# A minibinder for a YceI-like protein

The target is a lipid/polyisoprenoid-binding YceI-like domain-containing protein from Acidobacteriota. The binder's site on it is formed by several loops and the neighbouring strands.

Target sequence: MNLAGTWNLEVATPFGKHPATLVFEGTGDALNGHITSRLGDAQLGDLSVSDDGFNASVSLDFQGKPYDAAIAGRVDDDQIDGTIKVKHPIAPTIKYTGTRASQ

Starting binder, 77 residues: GRFVEFPFEFKGVEEPSPKLVRESMEFMLPMFKEEFGDEFSKEVIERALNEKKNELLRKLKAGEKVTKGFIFLNSNQ

Computed backbone of the complex, before any changes:
Amino acid sequence: MNLAGTWNLEVATPFGKHPATLVFEGTGDALNGHITSRLGDAQLGDLSVSDDGFNASVSLDFQGKPYDAAIAGRVDDDQIDGTIKVKHPIAPTIKYTGTRASQ
Amino acid sequence: GRFVEFPFEFKGVEEPSPKLVRESMEFMLPMFKEEFGDEFSKEVIERALNEKKNELLRKLKAGEKVTKGFIFLNSNQ
Repeated sequence: MNLAGTWNLEVATPFGKHPATLVFEGTGDALNGHITSRLGDAQLGDLSVSDDGFNASVSLDFQGKPYDAAIAGRVDDDQIDGTIKVKHPIAPTIKYTGTRASQ
Repeated sequence: GRFVEFPFEFKGVEEPSPKLVRESMEFMLPMFKEEFGDEFSKEVIERALNEKKNELLRKLKAGEKVTKGFIFLNSNQ
């Protein structure tokens, strides 16, 4: 399983479906990730890679307030799916799917 | 007009504190503005969340269960 590259995501929220881009760069222990969306860019922290996916943390900014979240994904060839769980009791669990970008 | 029923739930909490109720409505405000701002004025959205906040605080003081509910947006208000 190879995470490196660009992933085009569809993020399913109770407010609707929204595009995002997940990028993994580097190799091995230097692998890093970030997400680009209409909320801006966010770097992944605590990235942990398994045989078929990953777990990481991310800090999301809503109108000047940071909210910590956990992002997880599973990869099957050029397909990815997973969850984003904002660490707030009122926040819904967010699911996403995506595909590896061409080129 | 346009009418929205938005469900919410306090996950992992049997009884939210007044602080959590206030923080949760503040958390939802920017999300509501972004998603419903084309359909509802800022004032309609702010009023709906503030009214729900006040309702939940009154229910907590009265000992009523507030673990889930709905937020209503109506363009005719």

The site includes the target's loop residues P14, F15, R38, L39, Q63 and H88 through T93, along with its strand residues H18, F62, K65, Y67 and V86. All structures here are predicted, and every binding outcome is computed from them rather than measured.

Each round edits the template, meaning the best binder so far. Edits always refer to binder residues.

## The binder's strand, loop and helix

What does F8V + F10L + E34I do, given that binder F8 in the first strand and F10 in the following loop touch target I90, while E34 in the first helix forms a salt bridge with target R38?

It is expected to reduce affinity. The binder cannot be placed reliably, so its new contacts are unknown. Smaller side chains beside target I90, the missing charge, or both could be responsible.

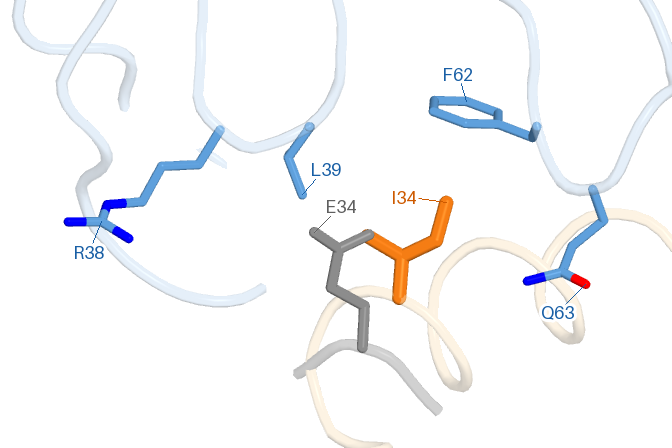
E34I near target R38, L39, F62 and Q63, with the old side chain gray, the new one orange and target residues blue. The close-ups each come from a single predicted structure, whose polar contacts are dashed; the text counts only contacts that most of the models share.

Binder K11 in the loop makes a backbone-to-backbone hydrogen bond with target P89, and the helix's P30 and M31 meet target Q63 and F15, respectively. How does K11L + P30A + M31L fare?

Reduced affinity is expected. With no dependable pose, contacts cannot show which edit matters.

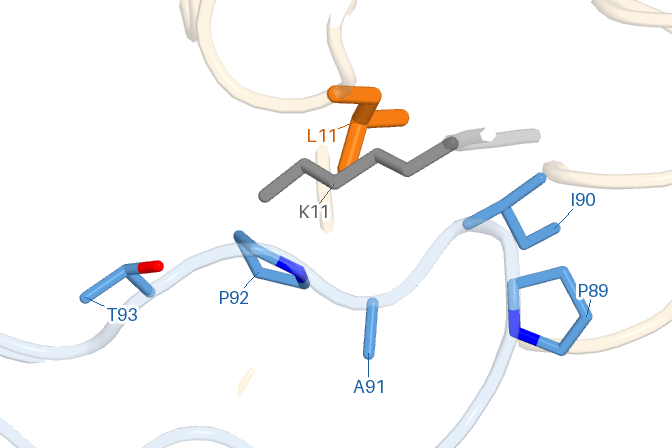
K11L beside target P89 through T93.

What happens with F27V, at a helix position where the ring lies against target Y67, H88, I90 and A91?

Predicted affinity is about the same, and the starting design remains the template. Valine keeps these partners except A91, and binder K11 gains a hydrogen bond to target T93. A smaller nonpolar group seems adequate here.

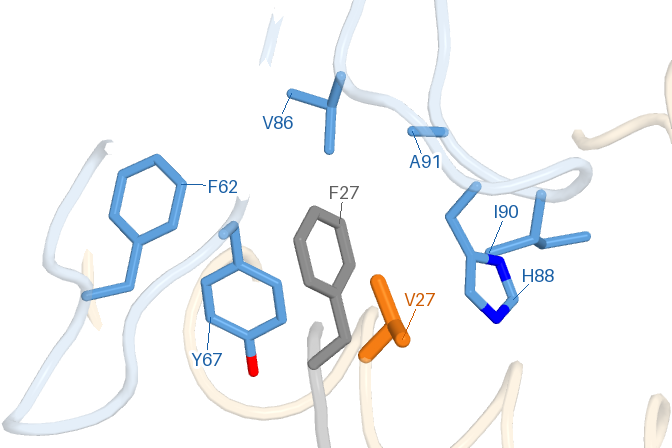
F27V among target Y67, H88, I90 and A91.

Binder K33, also on the helix, has no lasting contact with the target. What follows from K33L?

This edit is expected to enhance affinity greatly, and it enters the template. Leucine rests against target Q63. Elsewhere, binder P7 meets target P14, binder K11 hydrogen-bonds to target T93, and the backbone of binder F27 bonds to target Y67. Such scattered gains suggest that the whole binder settles differently.

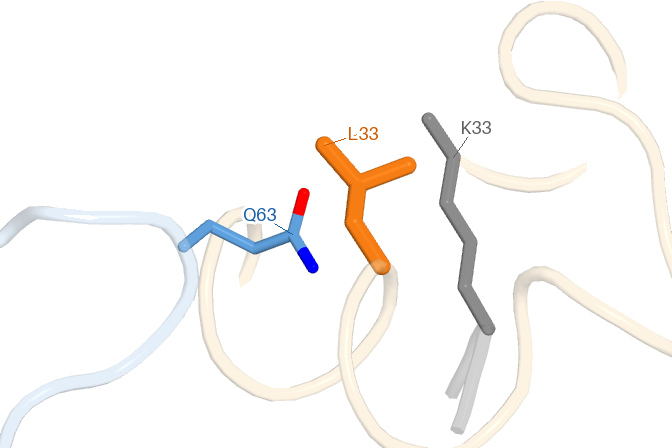
K33L next to target Q63.

## Around target F15 and I90

How does F10W + M28L + F36V compare, when binder F10 and the helix's M28 touch target I90, and F36, farther along the helix, touches target F15?

Enhanced affinity is expected, so all three edits are carried forward. Binder W10 covers target P89 as well as I90, while L28 and V36 keep their partners. Binder R2 and V4 now reach target F15, and binder F6 reaches target P92. Tryptophan's broad ring may suit the proline surface, although no edit is tested alone.

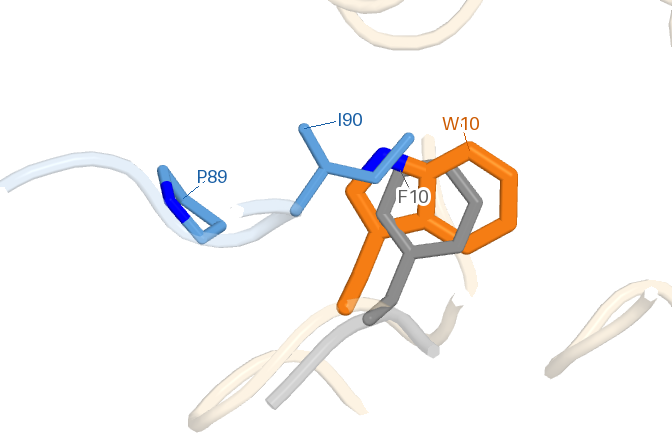
F10W beside target P89 and I90.

Binder K11 bonds to the backbone of target P89 and A91, binder F27 sits among target Y67, V86, H88, I90 and A91, and the helix's F32 touches target F15. What comes of K11R + F27Y + F32A?

The set is expected to reduce affinity sharply. Binder R11 adds hydrogen bonds and Y27 keeps most contacts, but A32, R2 and M31 all lose target F15. The extra bonds apparently cannot offset weaker packing around that ring.

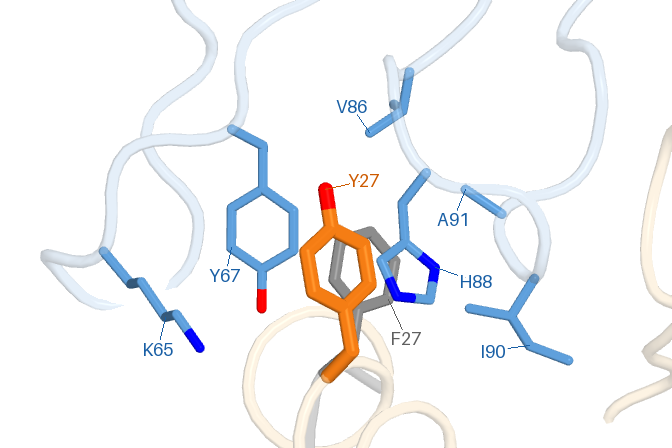
F27Y among target Y67, V86, H88 and I90.

What about E9Y + E23R + F32L, where the strand's E9 grazes target P89 and I90, the helix's E23 grazes target H88, and binder F32 contacts target F15?

A large reduction in affinity is expected, and the pose is too uncertain to explain it. This round and the previous one both remove the ring of binder F32, which suggests, without proving, that it matters.

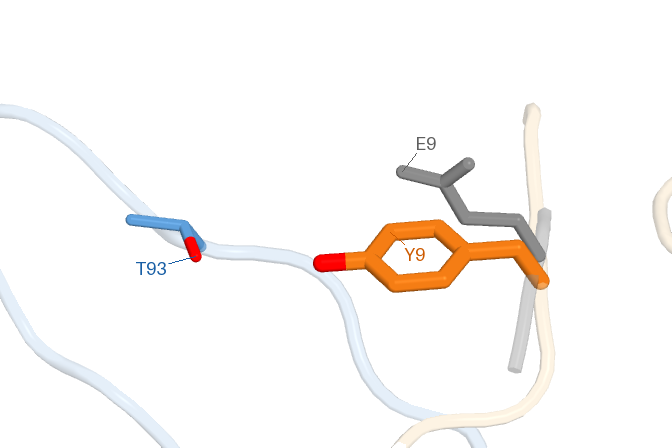
E9Y near target T93.

What does F27Q do to a binder whose F27 ring lies against target Y67, V86, H88, I90 and A91?

It is expected to reduce affinity. Glutamine keeps the backbone bond to target Y67 and hydrogen-bonds to target H88, but loses the other packing partners. Since valine is tolerated on the earlier template, nonpolar character probably counts for more than a ring.

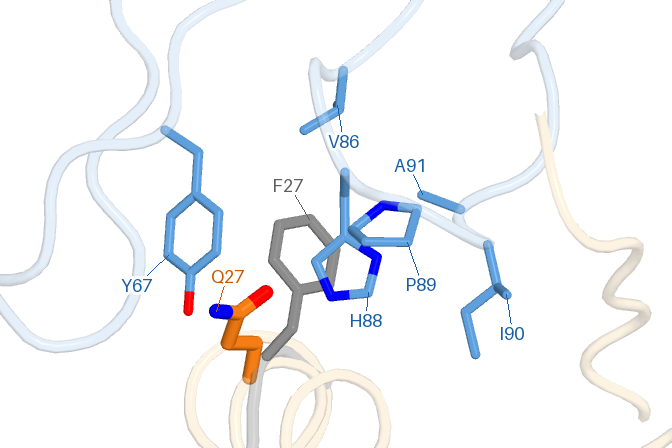
F27Q among target Y67, V86, H88 and I90.

Binder M31 nestles among target F15, F62 and Y67. Where does M31Y leave the design?

Expected affinity hardly moves, and the template keeps methionine. Tyrosine retains target F15 and F62 but loses Y67. Binder E35 gains a hydrogen bond to target T13 as binder E34 loses one to target Q63, so gains and losses may cancel.

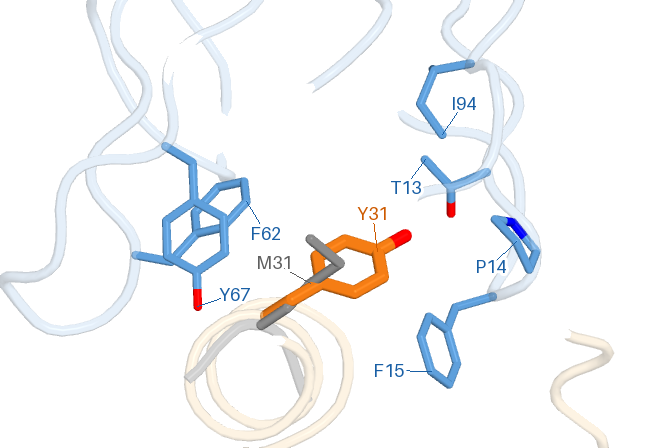
M31Y near target F15, F62 and Y67.

Binder W10 and K11 hold the target's P89 to A91 stretch, while the helix's E35 touches target F15 and bonds to target H18 and R38. What is the effect of W10I + K11I + E35G?

Affinity is expected to fall steeply. Binder I11 preserves the backbone bond to target P89, but binder I10 touches only target I90, and G35 scarcely reaches the target. Binder F27 also loses target I90 and A91. Thinner contact on both sides of the site is a likely cause.

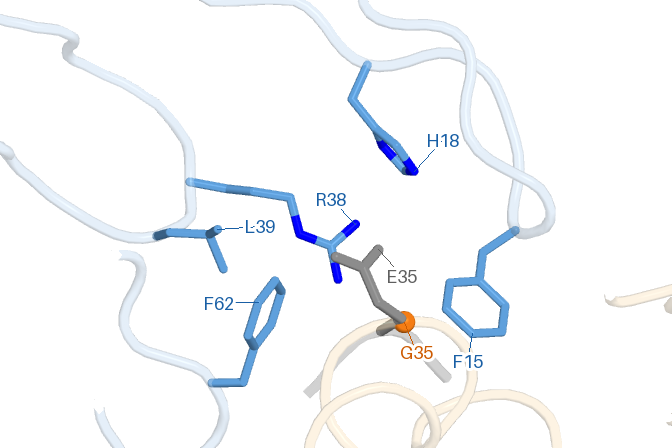
E35G near target F15, H18 and R38.

How does P7D + S24I + M31A turn out, with the strand's P7 on target P14, the helix's S24 on target I90, and binder M31 among target F15, F62 and Y67?

These edits are expected to reduce affinity greatly, and no trustworthy pose emerges. Alanine might leave a gap among the aromatic rings, but the new charge or the bulkier isoleucine could also contribute.

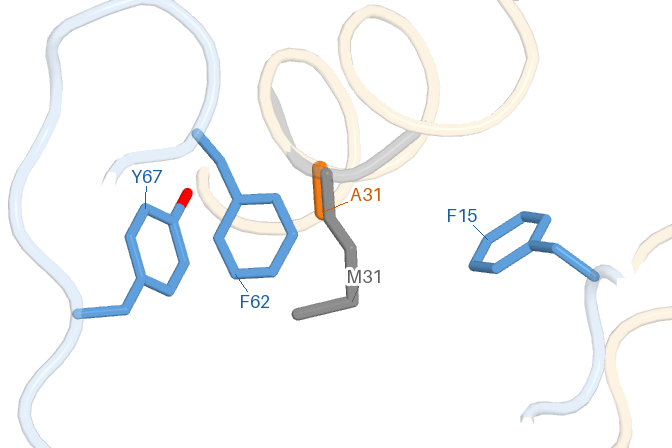
M31A, laid onto the earlier design's pose, with target F15, F62 and Y67.

## The target's Q63 region and proline-bearing loops

Binder F6 in the strand touches target P14, F15 and P92, binder K11 bonds to target P89 and A91, and binder E34 meets target L39, F62 and Q63. What does F6W + K11Y + E34D bring?

The prediction is reduced affinity. Binder W6 gains target I90, but Y11 trades its bond to target A91 for packing, and the shorter D34 misses target L39. Binder M31 also loses target F15, so the larger rings may shift the fit.

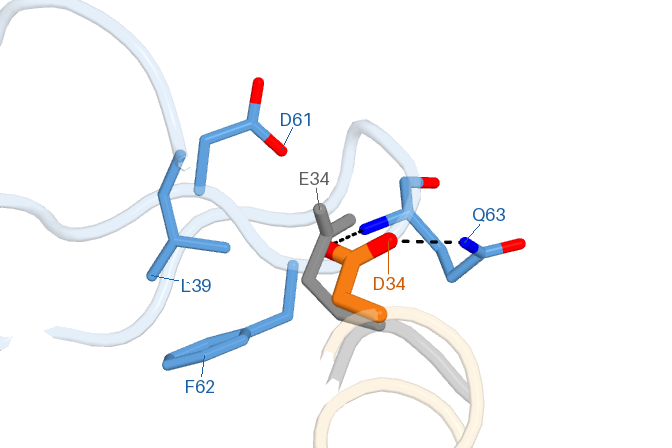
E34D near target L39, F62 and Q63.

On the binder's helix, M25 brushes target I90, P30 touches target F62, Q63 and Y67, and E34 meets target L39, F62 and Q63. What does M25F + P30D + E34A bring?

Together they are expected to enhance affinity, and all three join the template. Binder D30 forms a salt bridge with target K65 and a hydrogen bond with target Y67. Binder A34 keeps target F62 and uses its backbone to bond to target Q63, while binder F25 makes no steady contact. The new charge pair is a plausible cause, though it is not isolated.

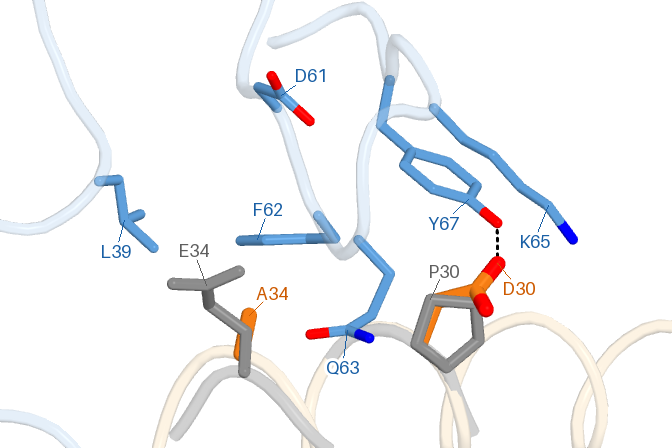
P30D + E34A near target F62, Q63, K65 and Y67.

What results from R2M + F6Y + L33G, when binder R2 bonds to the backbone of target F15, binder F6 touches target P14, F15 and P92, and binder L33 meets target Q63?

A reduction in affinity is expected. Binder Y6 keeps the same partners, but M2 and G33 only skim theirs. The lost hydrogen bond may matter, as may glycine's tendency to loosen a helix.

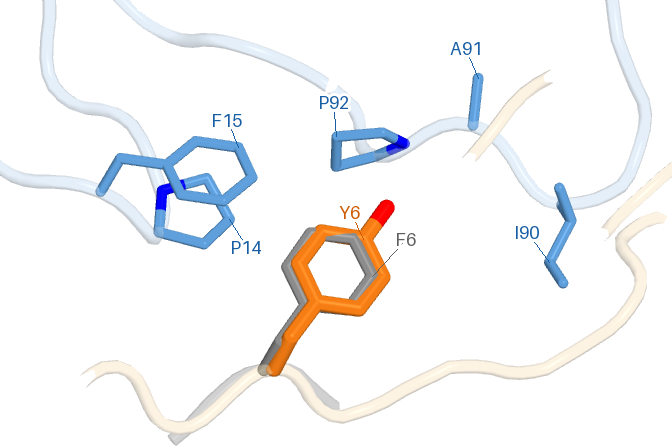
F6Y beside target P14, F15 and P92.

Binder W10 covers target P89 and I90, binder K11 bonds to that loop's backbone, and binder A34 meets target F62 and Q63. How does W10E + K11A + A34E perform?

It is expected to reduce affinity substantially. Binder E10 leaves those partners, A11 loses the backbone bonds, and F6 slips off target P14 and F15. Earlier templates accommodate E34, so the loop edits are the likelier cause.

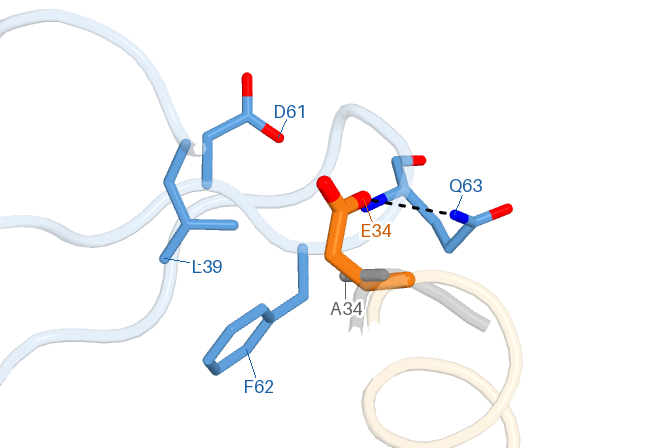
A34E near target L39, F62 and Q63.

What changes with W10Y + E26K + L28I, given binder W10 on target P89 and I90, the helix's E26 just reaching target Y67, and binder L28 on target I90?

Affinity is expected to drop. Each edited position keeps its partners, although binder K11 loses its bond to target A91. The contacts explain little, and finer differences in shape or charge may be involved.

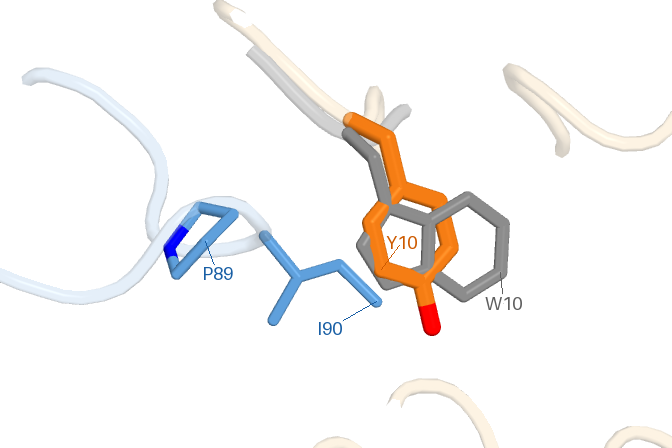
W10Y beside target P89 and I90.

Binder L33 rests against target Q63. What happens when L33K restores the original lysine?

Essentially unchanged affinity is expected, and leucine stays in the template. Lysine now touches target Q63 too. Leucine's earlier advantage therefore seems to depend on context, perhaps because the intervening edits now hold the helix in place.

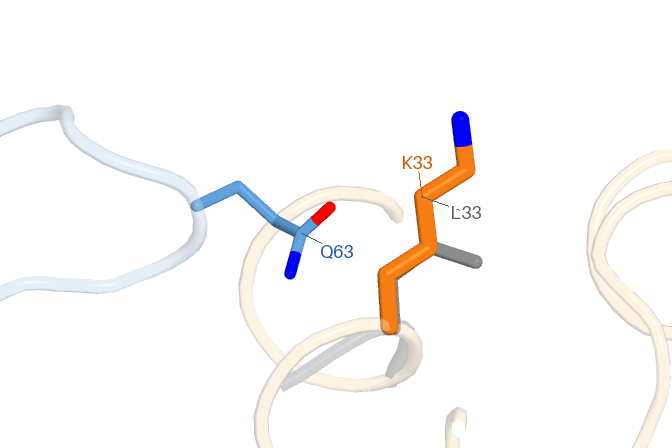
L33K next to target Q63.

How does W10D + K11L + S24W fare, where binder W10 and K11 engage target P89 through A91 and binder S24 touches target I90?

Greatly reduced affinity is expected. Binder L11 and W24 touch target I90, but the loop's backbone bonds vanish, D10 makes only glancing contact, and binder F6 loses target F15. As with glutamate, an acid at binder position 10 probably suits this nonpolar surface poorly.

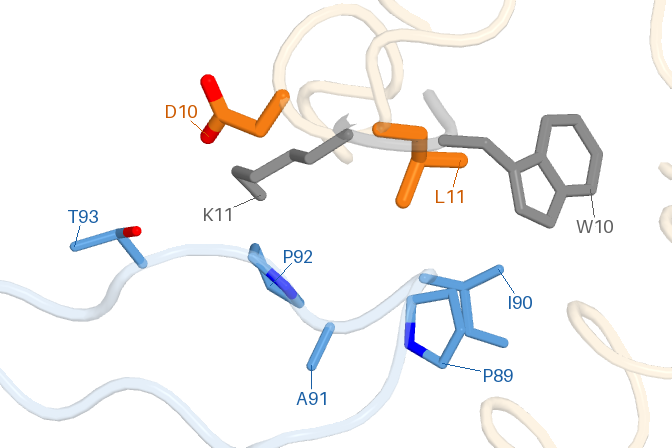
W10D + K11L beside target P89 through T93.

## The whole interface

The best design carries F10W + M25F + M28L + P30D + K33L + E34A + F36V. These edits are expected to enhance affinity greatly over the start, and the interface is predicted with confidence.

Final sequence: GRFVEFPFEWKGVEEPSPKLVRESFEFLLDMFLAEVGDEFSKEVIERALNEKKNELLRKLKAGEKVTKGFIFLNSNQ

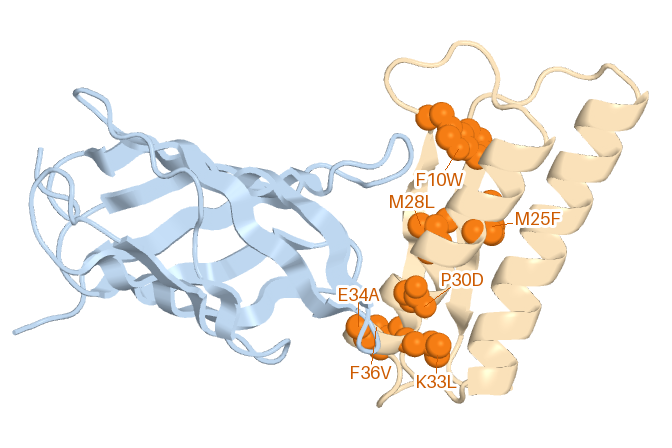
The final complex, with the target pale blue, the binder pale orange and side chains that differ from the start as orange spheres.

The predictions favor nonpolar cover over two patches. Around target P89 and I90, it comes from binder F8, W10, F27 and L28, with a small S24 alongside and K11 bonding to the target's backbone. Around target F15, it comes from binder V4, F6, M31, F32 and V36. Binder positions 27 and 31 allow some change in size, tolerating valine and tyrosine, respectively.

The favored helix also pairs binder D30 with target K65 and binder E35 with target R38. Binder position 33 touches target Q63 and, in the final setting, accepts leucine or lysine.

The predictions disfavor glutamine at binder position 27. With less certainty, because these edits come in groups, they also argue against acids at position 10, losing the backbone bonds at 11, removing the ring at 32, alanine at 31 and glycine in the helix.